Researcher: The target is an ArsR family transcriptional regulator from Pseudonocardiaceae.

Target sequence: MTASSLTHRDRAVLRAVADGRCEISGSSLLVDGLCCADQFAGLRLRSAGLISTRPGPAALTSAGYEILAAA

Starting nanobody, numbered sequentially along the chain: QVKLEESGGGLVQAGRSLRLSCAASEHLSSLNFIGWFRQAPGKERESVAVIDIRLDEISYADSVKGRFTISRDNAKKTLYLQMNSLKPEDTAVYYCAALTSSRGWQESWGQGTQVTVSS

This is the structural model for those sequences.
Amino acid sequence: MTASSLTHRDRAVLRAVADGRCEISGSSLLVDGLCCADQFAGLRLRSAGLISTRPGPAALTSAGYEILAAA
Amino acid sequence: QVKLEESGGGLVQAGRSLRLSCAASEHLSSLNFIGWFRQAPGKERESVAVIDIRLDEISYADSVKGRFTISRDNAKKTLYLQMNSLKPEDTAVYYCAALTSSRGWQESWGQGTQVTVSS
Repeated sequence: MTASSLTHRDRAVLRAVADGRCEISGSSLLVDGLCCADQFAGLRLRSAGLISTRPGPAALTSAGYEILAAA
Repeated sequence: QVKLEESGGGLVQAGRSLRLSCAASEHLSSLNFIGWFRQAPGKERESVAVIDIRLDEISYADSVKGRFTISRDNAKKTLYLQMNSLKPEDTAVYYCAALTSSRGWQESWGQGTQVTVSS
């Protein structure tokens, strides 16, 4: 995934992950305890290697931090 | 774009079982994720069970763990959901959905199949 393929909503989700507001619950990504309206947002970001994959608190990978910095 | 078609839904009594099938137009190994989602009346769509194809890892919603089993038959390009010990709260339209990155990120959704669990 490149910076040009991220939607505005994807970048907002990455910032929420960076802020420690997100959890991975099964295949869902929760933002402030609520399911993301975009059902695939978490899966896209995981598949792109931008966020962690294991259940519990979500974290950015180094690629995730780099994509946010490039903005 | 992958085409997905669900089948196997219907009306069933609580405590019984159903198996859903999802036929895909492409080999499942070419996908990043494939899984089952559901939407009950008046509720948001939620993930039920998803396979991470690259990692060969399965995730289930807490509400279905121990009762539902996702599986696939790569030769038949088919995904399955075995639903045991069904409850009225499992009543929903069930969707098969896939995510791929082969030509940019693309998500594909089936038309849905109704599952109704009567008490």

Modeller: All structures and outcomes here are computed predictions, with no experimental confirmation.

Researcher: What does the binder mutation Phe33Ser do in CDR1?

Modeller: The starting design has no reliable pose, so its contacts are unknown. The modelled interaction gets weaker. The candidate cannot be placed either, leaving the loss unexplained.

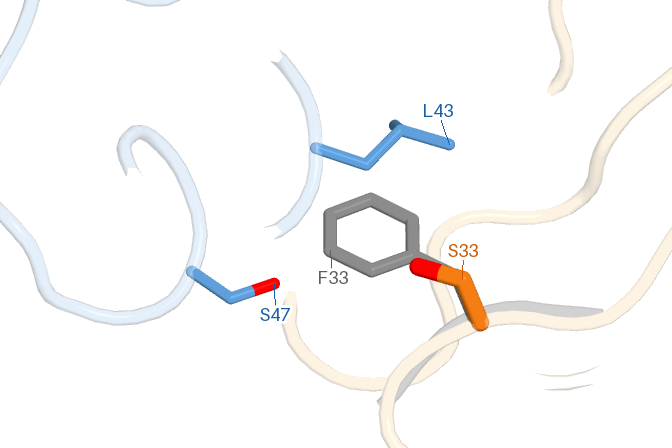
Phe33Ser, with the old side chain in gray, the new in orange, and target Leu43 and Ser47 in blue. These views use one predicted model apiece and draw its polar contacts as dashes; the text counts only contacts that most of the models share.

Researcher: What about Phe33Val/Leu99Ile, in CDR1 and CDR3?

Modeller: Neither original residue has known partners. The modelled interaction is about the same. Both positions stay hydrophobic, the pose remains uncertain, and the starting design remains the baseline.

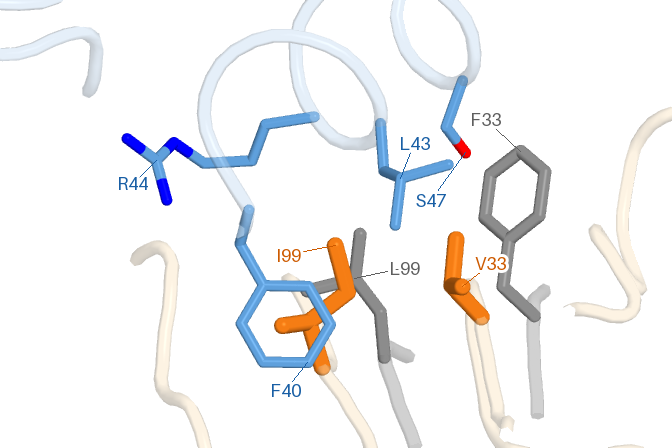
Phe33Val/Leu99Ile with target Phe40, Leu43, Arg44 and Ser47.

Researcher: And Val50Asn/Arg54Leu/Ser59Phe in CDR2?

Modeller: With no baseline contacts to go on, the result is a weaker modelled interaction. No dependable pose emerges, and no single mutation can be blamed.

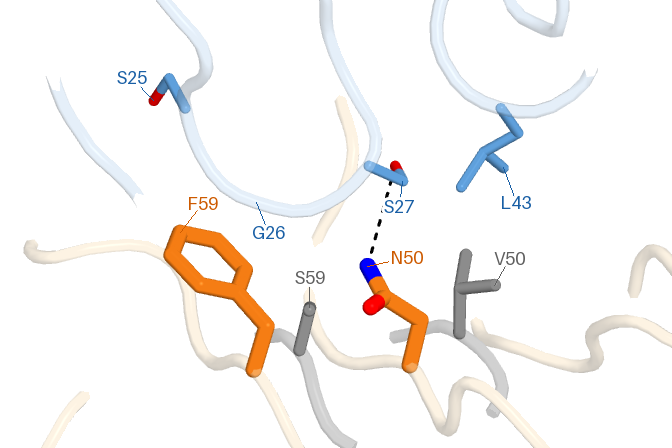
Val50Asn/Ser59Phe with target Ser25, Gly26, Ser27 and Leu43.

Researcher: How does Trp105Asp in CDR3 fare?

Modeller: The tryptophan's partners are unknown. Trading its large ring for a small acid leaves the modelled interaction essentially unchanged. The binder is still unplaced, and the baseline stays.

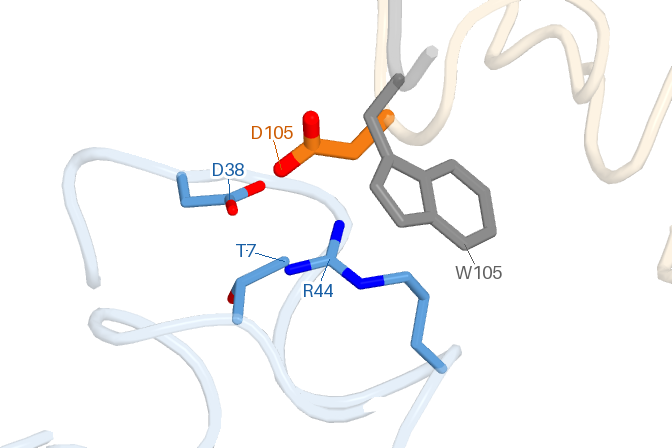
Trp105Asp, the old binder overlaid on the new pose, with target Thr7, Asp38 and Arg44.

Researcher: What happens with Ser59Gln?

Modeller: The serine has no assignable contacts. Modelled strength stays about level. The longer glutamine rests against target Gly26, apparently to little benefit, and is not kept.

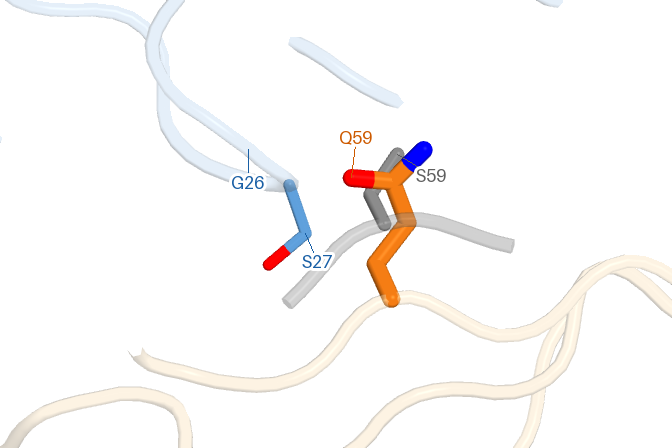
Ser59Gln with target Gly26 and Ser27.

Researcher: And Leu99Tyr?

Modeller: The leucine's surroundings are uncertain, and the modelled interaction hardly changes. Tyrosine lies against target Phe40 and Arg44, but a new contact need not be an improvement. Leucine stays.

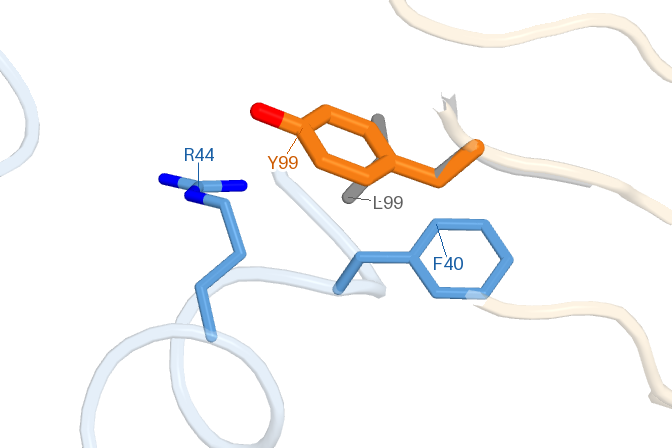
Leu99Tyr, the old binder overlaid on the new pose, with target Phe40 and Arg44.

Researcher: What does Asn32Thr/Phe33Arg do in CDR1?

Modeller: Neither starting residue can be located on the target. This candidate weakens the modelled interaction, with no trustworthy pose to show why.

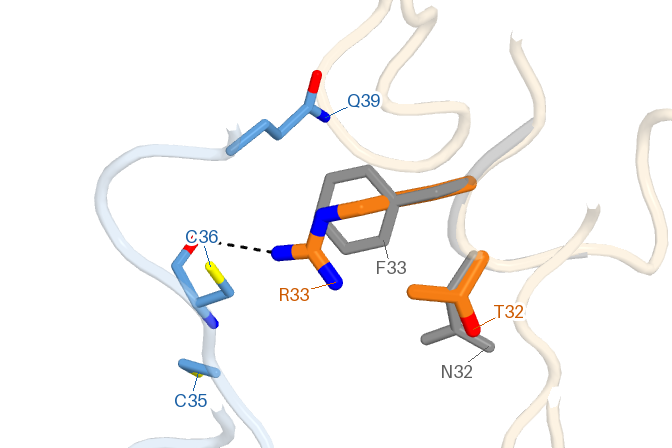
Asn32Thr/Phe33Arg, the old binder overlaid on the new pose, with target Cys35, Cys36 and Gln39.

Researcher: How about Asp52Leu/Arg54Ala/Ser59Tyr in CDR2?

Modeller: The original contacts are again unknown. The modelled interaction gets far stronger, making this the baseline. Binder Leu52 packs against target Arg46 and Thr53, while binder Ala54 has no steady partner. Binder Tyr59 meets target Ser27 and Thr53 and hydrogen-bonds to that threonine, including its backbone. Shedding charges while adding packing and a hydroxyl on a long side chain may suit this patch, but the credit belongs to the set.

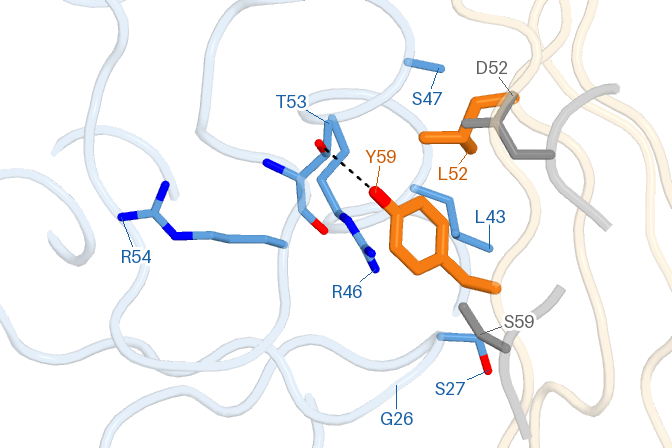
Asp52Leu/Ser59Tyr with target residues including Ser27, Arg46 and Thr53.

Researcher: What does Asn32Phe do from there?

Modeller: The asparagine only grazes target Ser47. The modelled interaction weakens, so the baseline holds. Phenylalanine makes no more of that contact. Binder Tyr59 gains target Gly26, but binder Phe33 loses target Ser47 and binder Trp105 loses its hydrogen bond to target Ser5. The added bulk may unsettle neighbouring contacts.

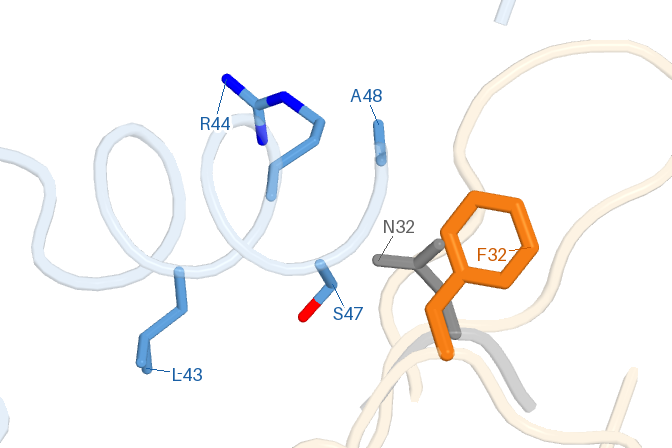
Asn32Phe with target Leu43, Arg44, Ser47 and Ala48.

Researcher: And Trp105Tyr?

Modeller: The tryptophan covers target Met1, Ser5, Arg44 and Ala48, hydrogen-bonding to Ser5. Tyrosine gives a weaker modelled interaction and is dropped. It retains only Met1 and Arg44, suggesting the smaller ring cannot span the patch. Binder Asn32 gains a backbone hydrogen bond to target Ser47, but binder Phe33 and Phe37 lose some packing, and binder Glu107 loses its salt bridge to target Arg44.

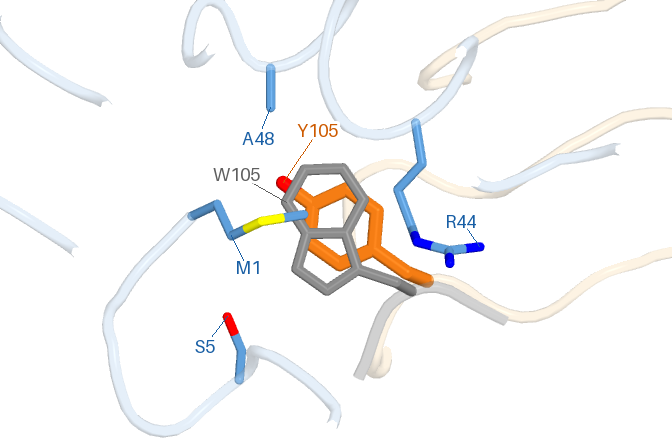
Trp105Tyr with target Met1, Ser5, Arg44 and Ala48.

Researcher: What about Leu55Met in CDR2?

Modeller: The leucine just brushes target Arg46 and Thr53. The modelled interaction gets stronger, and methionine joins the baseline. It settles against target Ser47 and Thr53, probably because its flexible, unbranched chain reaches further.

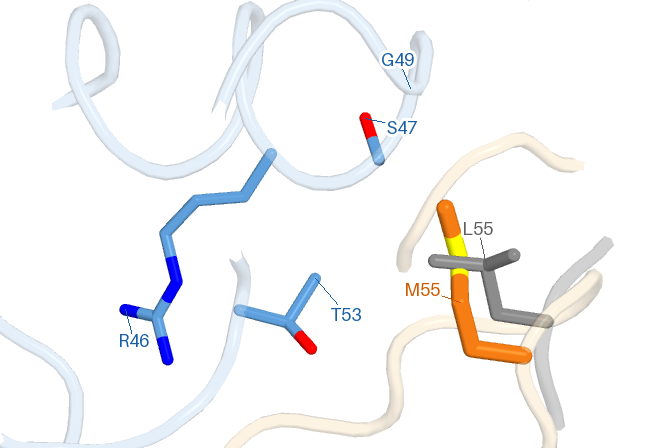
Leu55Met with target Arg46, Ser47, Gly49 and Thr53.

Researcher: How does Phe33Met/Thr100Arg compare?

Modeller: The phenylalanine touches target Phe40, Leu43 and Ser47, while the CDR3 threonine has no consistent partner. The pair strengthens the modelled interaction and is carried forward. Methionine keeps only Phe40, and arginine finds no steady contact. Binder Leu99 gains target Leu43, although binder Ala97 leaves target Phe40 and binder Trp105 loses its hydrogen bond to target Ser5. These contacts do not readily explain the gain.

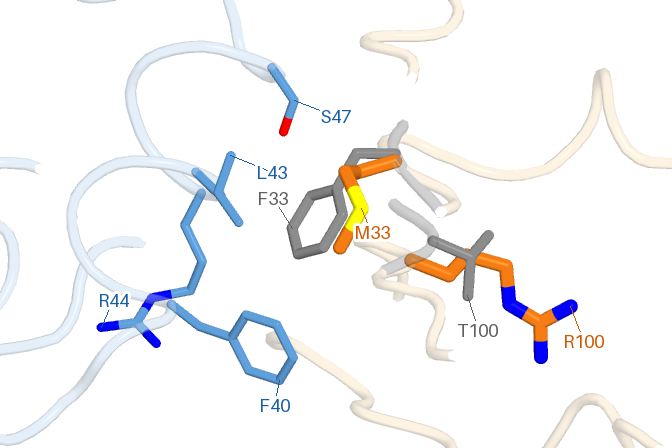
Phe33Met/Thr100Arg with target Phe40, Leu43, Arg44 and Ser47.

Researcher: And Met33Val/Glu57Thr/Trp105Asp?

Modeller: The methionine rests on target Phe40, the CDR2 glutamate hydrogen-bonds to target Thr53, and the tryptophan covers target Met1, Arg44 and Ala48. The modelled interaction becomes far weaker, and the pose is no longer reliable. Losing the large ring may matter, but Trp105Asp alone is neutral in the unplaced starting design, and its share here cannot be separated.

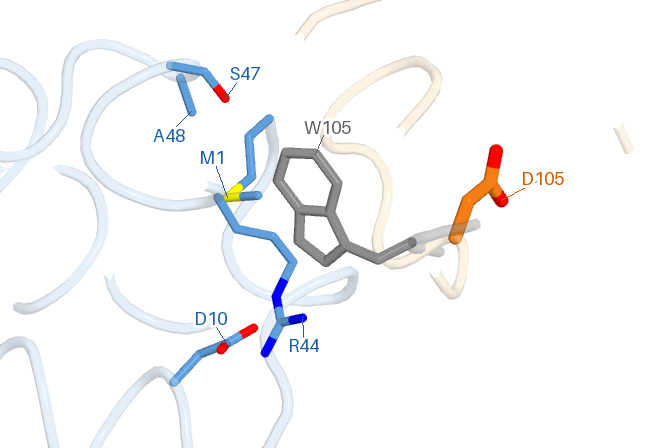
Trp105Asp with target Met1, Asp10, Arg44, Ser47 and Ala48.

Researcher: What comes of Leu52Lys/Tyr59Phe/Ser101His?

Modeller: The leucine contacts target Arg46, Ser47 and Thr53. The tyrosine hydrogen-bonds to target Thr53 and lies along target Thr53, Arg54 and Pro55, while the CDR3 serine skims target Met1. A much weaker modelled interaction results, with no clear pose. Lysine could repel target Arg46, and phenylalanine lacks the hydrogen-bonding hydroxyl, though neither effect is isolated.

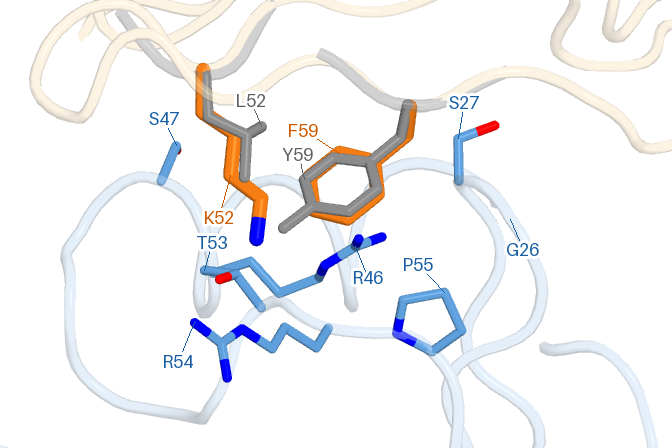
Leu52Lys/Tyr59Phe, the candidate overlaid on the earlier pose, with target residues including Arg46, Thr53, Arg54 and Pro55.

Researcher: What about Leu99Tyr/Glu107Ile in CDR3?

Modeller: The leucine sits against target Phe40, Leu43 and Arg44. The glutamate touches target Phe40, close to the like charge of target Asp38. The modelled interaction weakens sharply, and the candidate cannot be placed with confidence. Tyrosine, tolerated in the starting design, might crowd this settled interface, or the glutamate may help despite its charge. The baseline stands.

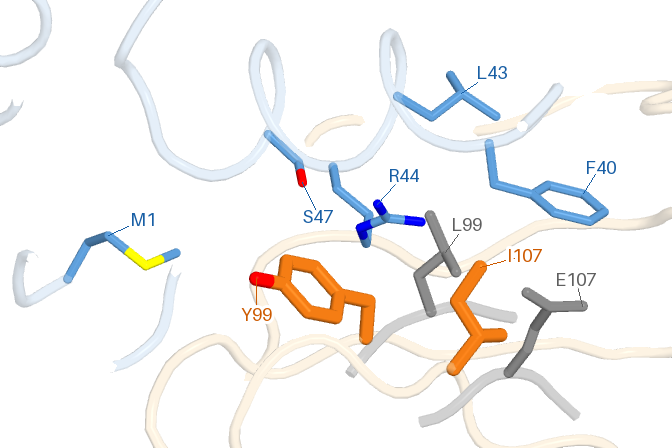
Leu99Tyr/Glu107Ile with target Met1, Phe40, Leu43, Arg44 and Ser47.

Researcher: And Tyr59Asp alone?

Modeller: The tyrosine lines the target loop from Thr53 to Pro55, hydrogen-bonding to Thr53. With aspartate, the modelled interaction is far weaker. It forms a salt bridge to target Arg46, binder Glu57 gains packing on target Thr53, and binder Glu107 no longer sits near target Asp38. However, the tyrosine's contacts vanish, and binder Val50 loses target Ser27 and Leu43. A charge pair apparently cannot replace the ring and hydroxyl, so tyrosine stays.

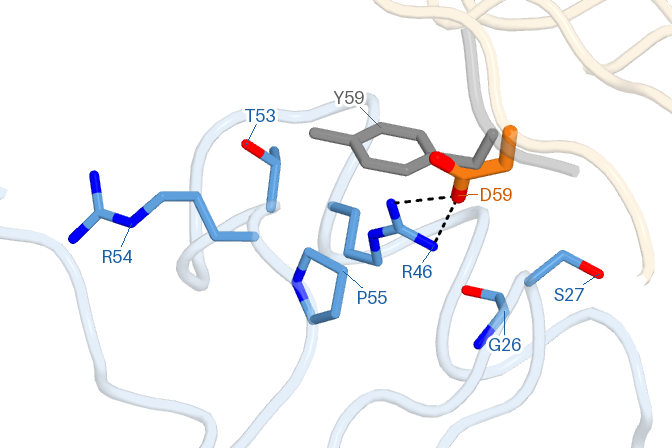
Tyr59Asp with target residues including Arg46, Thr53, Arg54 and Pro55.

Researcher: What does Ser101Trp do?

Modeller: The serine scarcely reaches target Met1. The modelled interaction gets stronger, and the mutation is kept. Tryptophan lies against target Met1 and Ser5, and covering that surface probably outweighs binder Leu52 losing target Arg46.

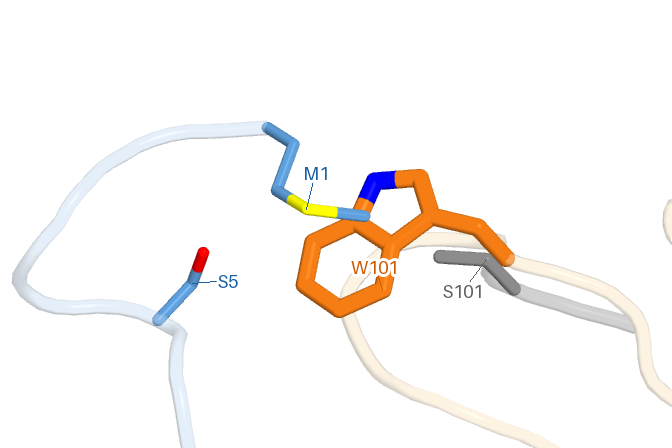
Ser101Trp with target Met1 and Ser5.

Researcher: Which design is best overall?

Modeller: That candidate, carrying Phe33Met/Asp52Leu/Arg54Ala/Leu55Met/Ser59Tyr/Thr100Arg/Ser101Trp. Its interface is confidently predicted, and its modelled interaction is far stronger than the starting design's.

Final sequence: QVKLEESGGGLVQAGRSLRLSCAASEHLSSLNMIGWFRQAPGKERESVAVILIAMDEIYYADSVKGRFTISRDNAKKTLYLQMNSLKPEDTAVYYCAALRWSRGWQESWGQGTQVTVSS

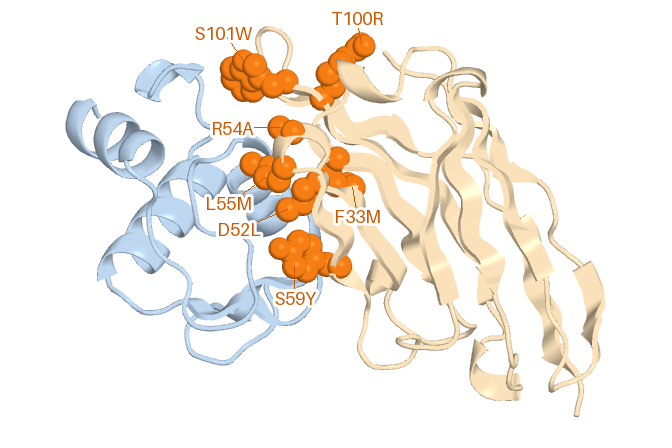
The final complex, with the target pale blue, the binder pale orange, and side chains that differ from the start as orange spheres.

Researcher: So what does this target want from a binder?

Modeller: Along the target loop from Thr53 to Pro55, the predictions favor a ring with a hydroxyl, supplied by binder Tyr59. Nearby, hydrophobic binder Leu52 and Met55 meet target Thr53 and Ser47 respectively, and binder Glu57 adds a hydrogen bond.

On the target's helical patch around Phe40 and Leu43, they favor mostly hydrophobic packing, from binder Met33, Val50 and Leu99 and framework Phe37 and Trp109, with Glu107 alongside. The binder's framework also hydrogen-bonds through Arg45 to target Gln39 and through its own Ser47 to target Ser27, though no candidate probes those framework positions.

Near the target's N-terminus, they favor large aromatics, with binder Trp101 over target Met1 and Ser5, and binder Trp105 spanning target Met1, Arg44 and Ala48.

The predictions disfavor phenylalanine at binder position 32, aspartate at 59 and a smaller ring at 105. Lysine at 52 and the Leu99Tyr/Glu107Ile pair also look unfavorable, though that evidence comes only from combined mutations.